# Designing an antibody Fv against a nitrile hydratase alpha domain protein

The target is a nitrile hydratase alpha/thiocyanate hydrolase gamma domain-containing protein from Paenibacillaceae.

Target sequence: MSKGEQLRQQIIQKAWADPAFKQLLLSDPRKALKEAFQIDVPPHIQLETLEETDSRYYLVIPPNPSTAIRNASDANVRAEW

Starting Fv, numbered sequentially along each chain: VH: EVTLKESGPALVKPTQTLTLTCTFSGFSLSTDGVGVGWIRQPPGKALEWLANIWSSDSKYYNPSLKNRLTISKDTSKNQVVLTMTNMDPVDTATYYCARIFIASFAVWGQGTMVTVSS VL: DIQMTQSPSSLSASVGDRVTITCLASEDIFSFLAWYQQKPGKAPKLLIYAADNLYSGVPSRFSGSGSGTDYTLTISSLQPEDFATYYCQQNLARPFTFGGGTKVEIK

The predicted pose of the binder on its target:
């Protein structure tokens, strides 16, 4: 499991266990990650959080790796997300 | 170097309100994502988390004590203040403030002993 | 509330011994666990955060391990200055709860 995948799981688990953290994560994810994990999200990254429900799901379409050939380092970062 | 120090009365009568001040140096609550917590320890017993406050002024309390606790900060004085109402002899403990790091209490003050008795 | 149970409540060991202390959570805490050392009359000191990360300035003889509900603090070679009480704490969910402590005595 990659470091990015482990971190994502920890964030989700904490949100499920701690309603106050979940509320902050949904309203201000930069603050939530800084307070709980000491993570600074780079200012050029736009971070949004979405809550799924029993009747609402999100199909995420990542950037096409083939059109991002000149940005291979960015593709590696996104793959770890 | 980060340091914290608790101050307040050593003796409080039942029903009175306790006010404790945490004065710290080596960091500022003007810095984004900085947090301070309060923890107490009755003599010979385990530690109990009381409250956290963040530079954003977000405040979190132990639910079992929520109605009795108020936490605040004075960023210009490098201070965090905890008030606890309706003190009882079971609240006799050493009270600590601590700097938070990755959800853990990394640097602690020396603690202040508060005795609640008639 | 998540309850934290430490074992043993006390132990005696010789200098140089390998010492292990166990912390059990009443439910999965996903490595949201810290270990503290407290000497008599002193404030606690952070040893380990996030289950297995050594805090800055802590001797390398201290290590943390475990997952799920079961976590362990290990002192690989006990030193005279390690006489103390050790506490675990979960920080997954409020209220953040501590274990009852393990007192380590050096013979």
């Amino acid at each position: 499991m990659s470091k990015g995948e482990q971190l994502r799981q920890q964030i989700i688990q904490k949100a499920w266990a701690d309603p106050a953290f979940k509320q902050l994560l949904l309203s201000d994810p930069r603050k939530a990650l800084k307070e709980a994990f000491q993570i600074d999200v780079p200012p050029h990254i736009q971070l949004e959080t979405l809550e799924e429900t029993d009747s609402r799901y999100y199909l995420v379409i990542p950037p096409n790796p083939s059109t991002a050939i000149r940005n291979a380092s960015d593709a590696n970062v996104r793959a770890e997300w | 170097e980060v340091t914290l120090k608790e101050s307040g009365p050593a003796l409080v009568k039942p029903t009175q309100t306790l006010t404790l001040t945490c004065t710290f140096s080596g960091f500022s609550l003007s810095t984004d994502g900085v947090g301070v917590g309060w923890i107490r320890q009755p003599p010979g017993k385990a530690l109990e988390w009381l409250a956290n406050i963040w530079s954003s002024d977000s405040k979190y309390y132990n639910p079992s004590l929520k109605n009795r606790l108020t936490i605040s900060k004075d960023t210009s004085k490098n201070q965090v203040v905890l008030t606890m109402t309706n003190m009882d002899p079971v609240d006799t403990a050493t009270y600590y403030c601590a700097r938070i790091f990755i959800a853990s209490f990394a640097v602690w003050g020396q603690g202040t002993m508060v005795t609640v008795s008639s | 509330d998540i309850q934290m149970t430490q074992s043993p409540s006390s132990l005696s060991a010789s200098v140089g011994d390998r010492v292990t202390i166990t912390c059990l959570a009443s439910e999965d805490i996903f490595s949201f666990l810290a270990w503290y050392q407290q000497k008599p009359g002193k404030a606690p000191k952070l040893l380990i955060y996030a289950a297995d990360n050594l805090y800055s300035g802590v001797p390398s003889r201290f290590s943390g391990s475990g997952s799920g509900t079961d976590y362990t603090l290990t002192i690989s070679s006990l030193q005279p200055e390690d006489f103390a009480t050790y506490y675990c704490q979960q920080n997954l969910a409020r209220p953040f709860t501590f274990g009852g402590g393990t007192k380590v005595e050096i013979k």

All structures and outcomes here are computed predictions, and none comes from an experiment.

## The CDR-H3 loop

What happens with heavy I102→A, which shortens a side chain resting against target F37 and Q38? The substitution is expected to help and becomes the baseline for the next round. The alanine's backbone hydrogen-bonds to target Q38, and heavy F101 now lies against that residue too, although light R94 loses its salt bridge to target D18. A smaller side chain probably lets the loop settle closer.

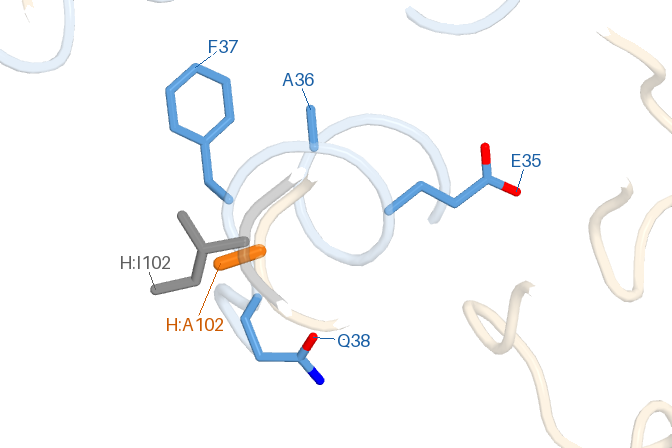
Heavy I102→A near target E35, A36, F37 and Q38, with the old side chain gray, the new one orange and the target's residues blue. Throughout, dashed lines are the polar contacts of just the one model drawn; the text follows the consensus of the predictions, so the two can differ.

Next door, heavy A103 touches target A36, so what does heavy A103→S do? This should also help, and it is kept. The serine hydrogen-bonds to the backbone of target A36, apparently supplying a polar partner with little added bulk.

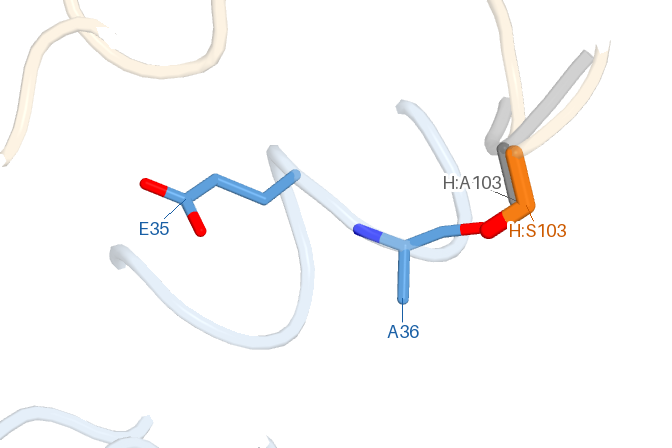
Heavy A103→S beside target E35 and A36.

## The CDR-L3 and CDR-H2 loops

How does light R94→Y fare in CDR-L3, now that the arginine has no lasting contact with the target? It is expected to hurt, so arginine stays. The tyrosine leans on target D18, while heavy S56 loses its hydrogen bond to target E35. That loss may be responsible, as may the removal of a positive charge near an acidic residue.

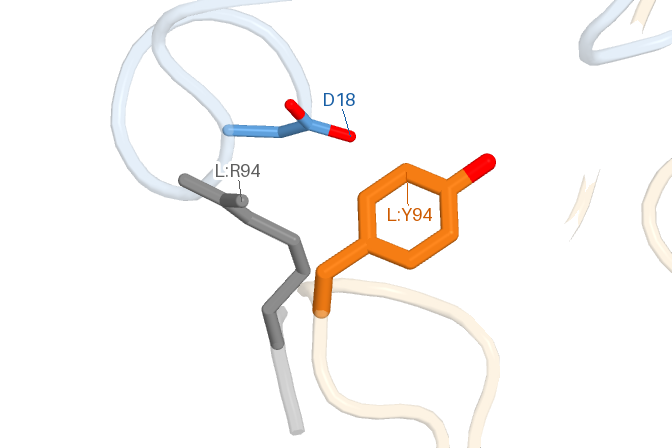
Light R94→Y beside target D18.

Does heavy D57→G matter, at a CDR-H2 position that does not consistently reach the target? No real change is predicted, and the baseline stands. Glycine does not engage the target either, which probably explains the indifference.

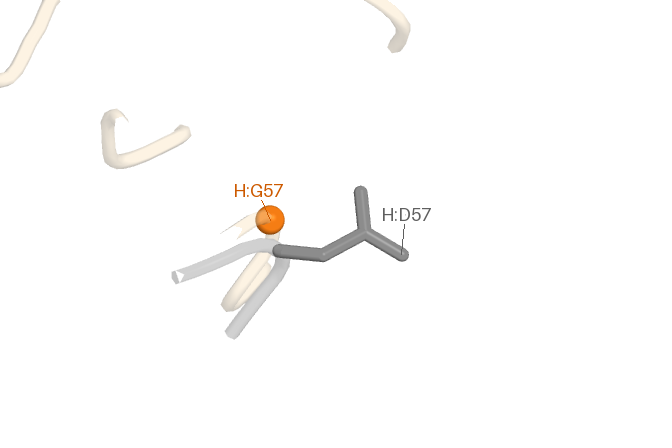
Heavy D57→G, with no target residue near enough to be drawn.

## Loops facing the target's helices

What if heavy A102→Y, at the contact with target Q38, is paired with light F32→S, which removes a CDR-L1 ring lying against target Q10, K14 and F37? The pair is expected to hurt badly and is dropped. The Fv can no longer be placed reliably on the target, so there are no new contacts to read. Crowding in CDR-H3 and loss of the light-chain ring are both plausible causes, but this round cannot separate them.

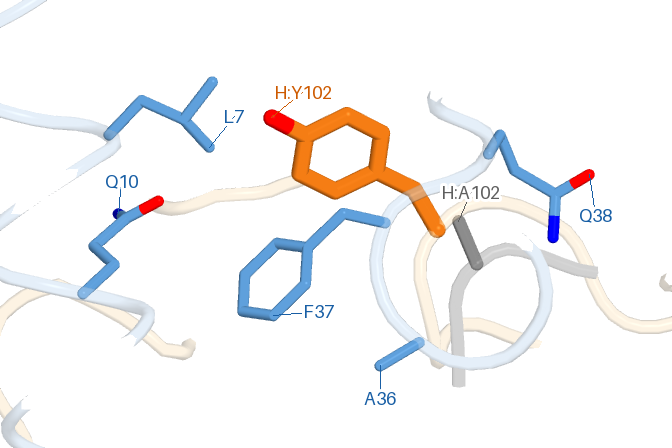
Heavy A102→Y with target L7, Q10, A36, F37 and Q38.

Heavy Y60 in CDR-H2 rests on target A20, and heavy F101 in CDR-H3 on target Q38, so what follows from heavy Y60→W with heavy F101→Q? Together they are predicted to hurt, and neither is kept. The tryptophan only grazes target E35, and the glutamine only grazes target Q38. Light A93 now meets target D18 and light R94 meets target A20, but this seems not to repay the lost packing. Either substitution could be responsible.

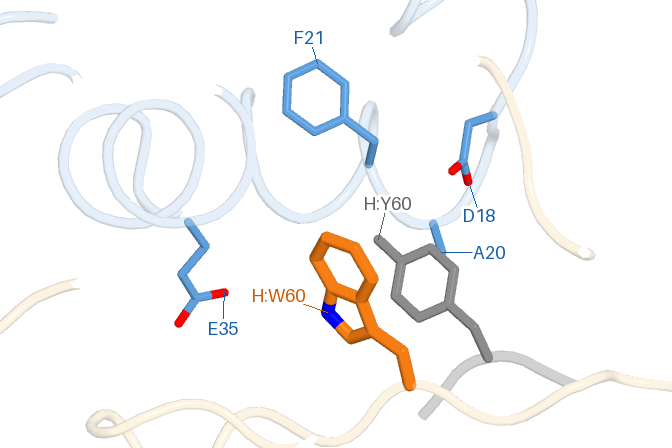
Heavy Y60→W with target D18, A20, F21 and E35.

What about light S31→A, where the CDR-L1 serine just brushes target Q10? The expected effect is negligible, and serine remains. Alanine makes the same glancing contact, suggesting that the hydroxyl contributes little.

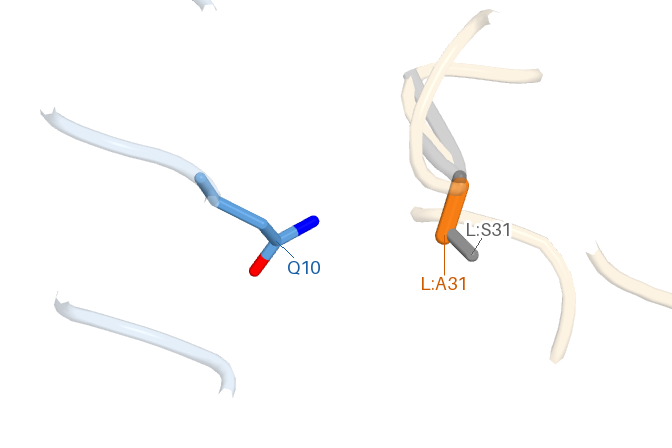
Light S31→A beside target Q10.

In CDR-H1, how does heavy D32→L do, replacing an aspartate in faint contact with target K31 and K34? It comes out about level with the baseline and is not adopted. Leucine lies against target K31, perhaps trading a loose charge attraction for comparable packing on the lysine's hydrocarbon stem.

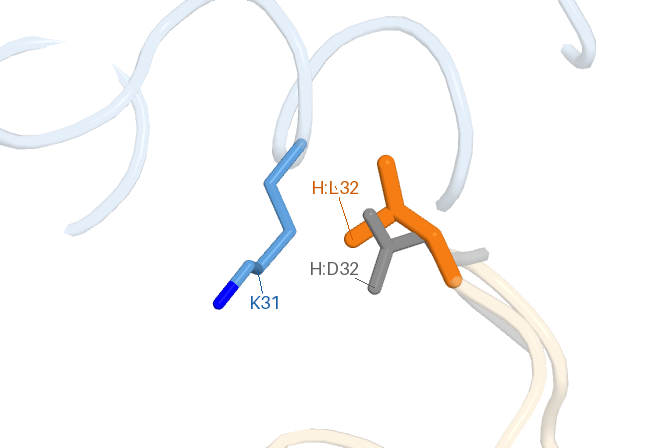
Heavy D32→L beside target K31.

What does light L92→Q do in CDR-L3, where leucine sits against target K14 and A17 and its backbone hydrogen-bonds to that lysine? This one is expected to hurt severely, so leucine stays. No dependable model of the complex emerges. A likely reading is that a polar amide poorly replaces the nonpolar packing, which may also hold the backbone bond in place.

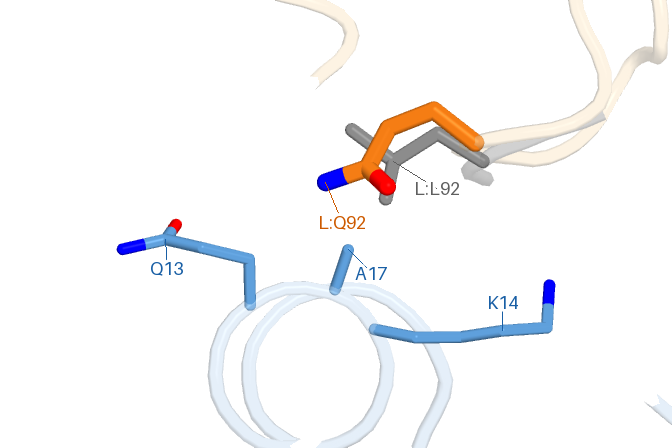
Light L92→Q with target Q13, K14 and A17.

## Around target E35 and F37

Heavy W54 in CDR-H2 presses against target E35, so what comes of heavy W54→F? The substitution is expected to help, and it joins the baseline. Phenylalanine touches the same glutamate, so the contacts alone do not explain the gain. The smaller ring may simply fit more easily.

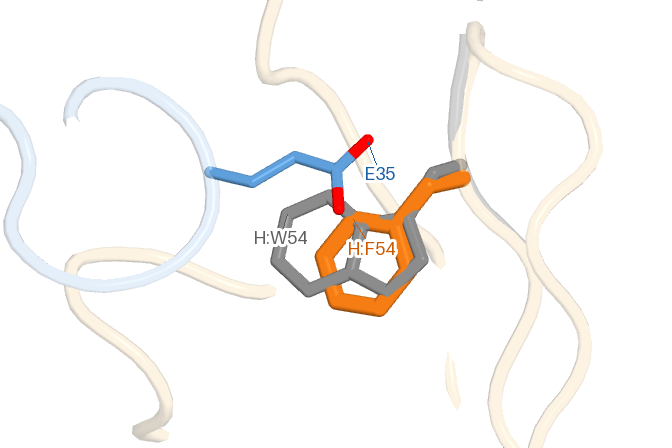
Heavy W54→F beside target E35.

What happens when heavy G33→Q, at a CDR-H1 glycine skimming target K34 and E35, accompanies heavy A102→F, at an alanine whose backbone bonds to target Q38? The combination should hurt a great deal, and both are discarded. Yet the glutamine reaches target K34, and the phenylalanine meets target F37 while keeping the backbone bond. Heavy S56 also gains contact with target K31, light A93 touches target A17, and heavy S58 hydrogen-bonds to target E35. These gains do not explain the result, though either larger side chain might strain its loop.

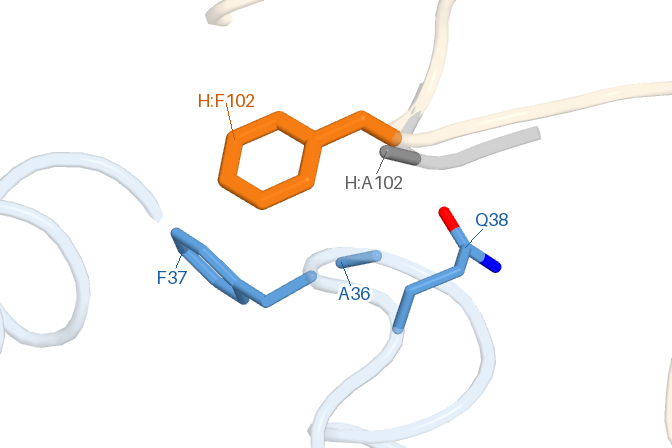
Heavy A102→F with target A36, F37 and Q38.

## The CDR-L1 loop

Does light S31→Y, a large ring in place of the serine that grazes target Q10, make a difference? It is expected neither to help nor to hurt, and the baseline is unchanged. Tyrosine spreads across target Q6 and Q10, but covering these polar residues, probably at the interface's rim, seems to earn little.

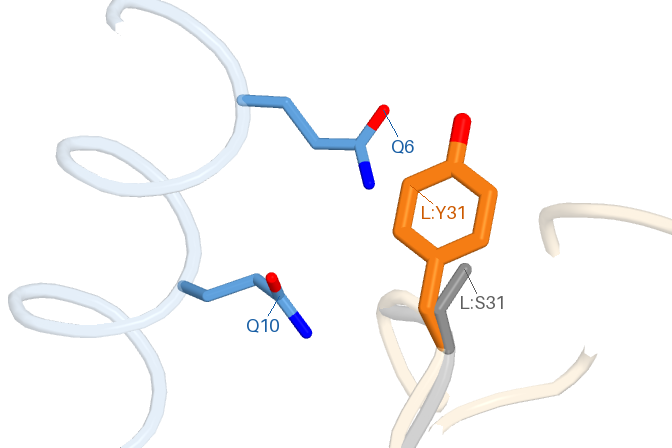
Light S31→Y beside target Q6 and Q10.

One position along, what does light F32→M do to the ring's contact with target Q10, K14 and F37? The prediction is that it hurts, so phenylalanine is retained. Methionine still touches target Q10 and K14 but misses F37. Light L92 picks up target Q13 while losing its backbone bond to target K14. A flexible chain apparently fills this space less well than a flat ring.

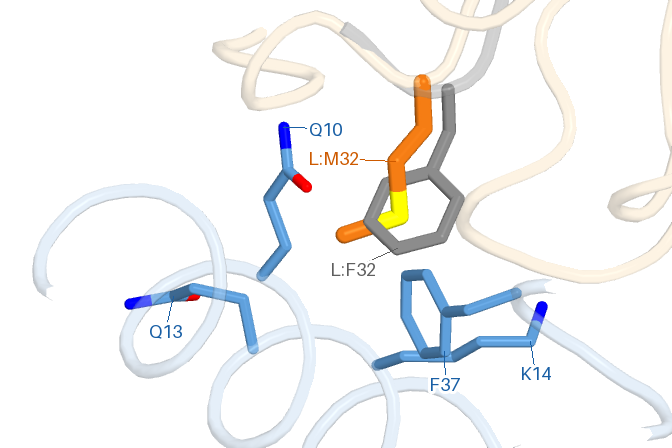
Light F32→M with target Q10, Q13, K14 and F37.

## Around target L24, K31 and K14

In CDR-H2, what results from heavy F54→M, at the contact with target E35, together with heavy S58→L, where serine scarcely reaches target L24 and E35? The pair is expected to help, and both are carried forward. Methionine stays against target E35, while leucine settles onto target A20 and L24. New backbone hydrogen bonds link heavy G33 to target Q38 and heavy S56 to target E35, and heavy A102 trades its bond to target Q38 for packing. Covering a nonpolar patch with leucine is a plausible reason, although this round isolates neither substitution.

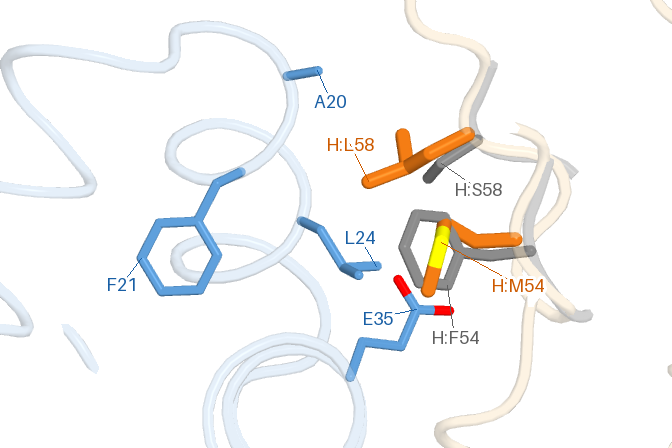
Heavy S58→L and heavy F54→M with target A20, F21, L24 and E35.

With the backbone of heavy G33 now bonded to target Q38, how does heavy G33→D fare? The predicted effect is neutral, and glycine stays. Aspartate keeps that bond, forms a salt bridge with target K31 and touches target K34. Heavy S55 gains hydrogen bonds to target K31 and E35, while heavy D32 loses contact with target K31. The cost of stripping water from charged groups may cancel the new bonds.

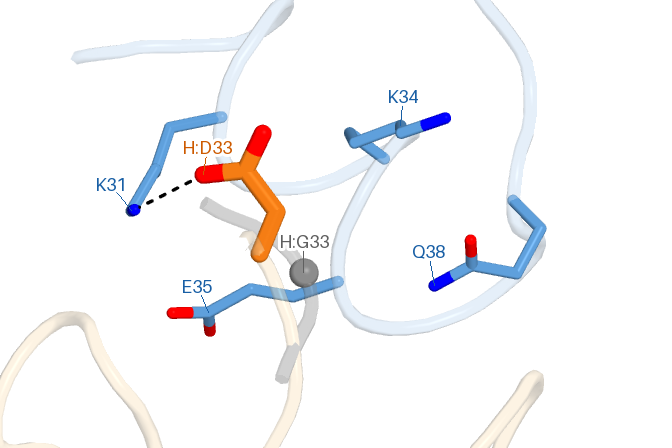
Heavy G33→D with target K31, K34, E35 and Q38.

What does light F32→Y do by adding a hydroxyl to the ring that lies against target Q10, K14 and F37? It is expected to hurt greatly and is not kept. Tyrosine preserves those contacts and even hydrogen-bonds to the backbone of target Q10, so the contacts offer no explanation. The site may be too tight for the hydroxyl, or burying it may cost more than the bond returns.

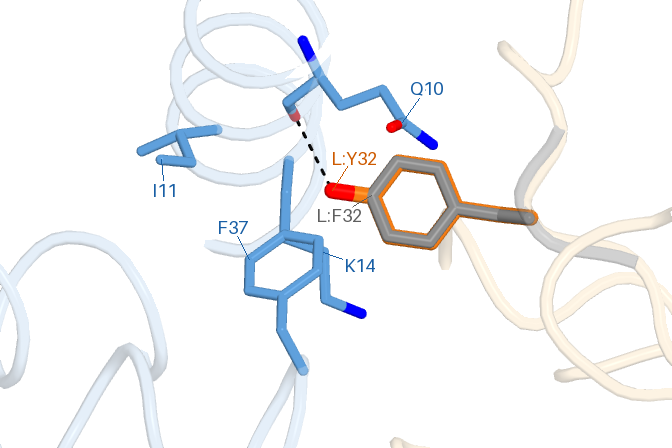
Light F32→Y with target Q10, I11, K14 and F37.

## The whole interface

The best design carries heavy W54→M, S58→L, I102→A and A103→S, with the light chain unchanged. It is predicted to be far better than the start, and its interface is modelled with confidence.

Final Fv: VH: EVTLKESGPALVKPTQTLTLTCTFSGFSLSTDGVGVGWIRQPPGKALEWLANIMSSDLKYYNPSLKNRLTISKDTSKNQVVLTMTNMDPVDTATYYCARIFASSFAVWGQGTMVTVSS VL: DIQMTQSPSSLSASVGDRVTITCLASEDIFSFLAWYQQKPGKAPKLLIYAADNLYSGVPSRFSGSGSGTDYTLTISSLQPEDFATYYCQQNLARPFTFGGGTKVEIK

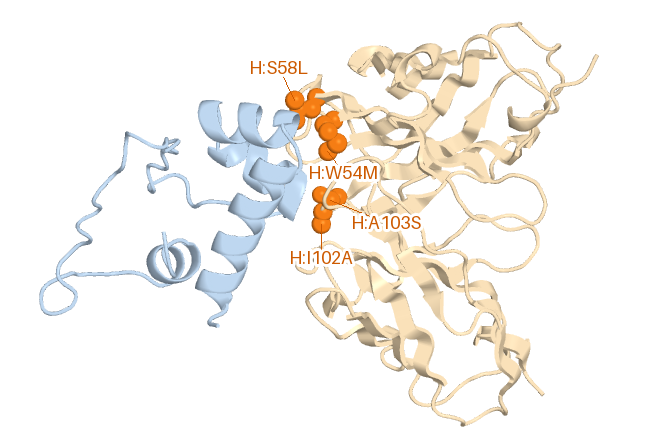
The final complex, with the target pale blue, the binder pale orange and the side chains that differ from the start as orange spheres.

On the light chain, the predictions favor nonpolar packing around target K14, with phenylalanine at light 32, leucine at light 92 and backbone hydrogen bonds from light N91 and L92. They argue against methionine and especially tyrosine at light 32, glutamine at light 92 and tyrosine at light 94.

In CDR-H3, they favor small residues against target A36 to Q38: alanine at heavy 102 and a hydrogen-bonding serine at heavy 103. Aromatic rings at heavy 102 look best avoided, and heavy Y60 and F101 look worth keeping, though that evidence comes from paired substitutions. In CDR-H2, they favor a hydrophobic side chain smaller than tryptophan at heavy 54, with methionine doing best when paired with leucine at heavy 58 over target A20 and L24.

The single substitutions tried at light 31 and heavy 32, 33 and 57 make little predicted difference, even when they add contacts. Overall, the predictions seem to favor a close fit over extra bulk or extra bonds.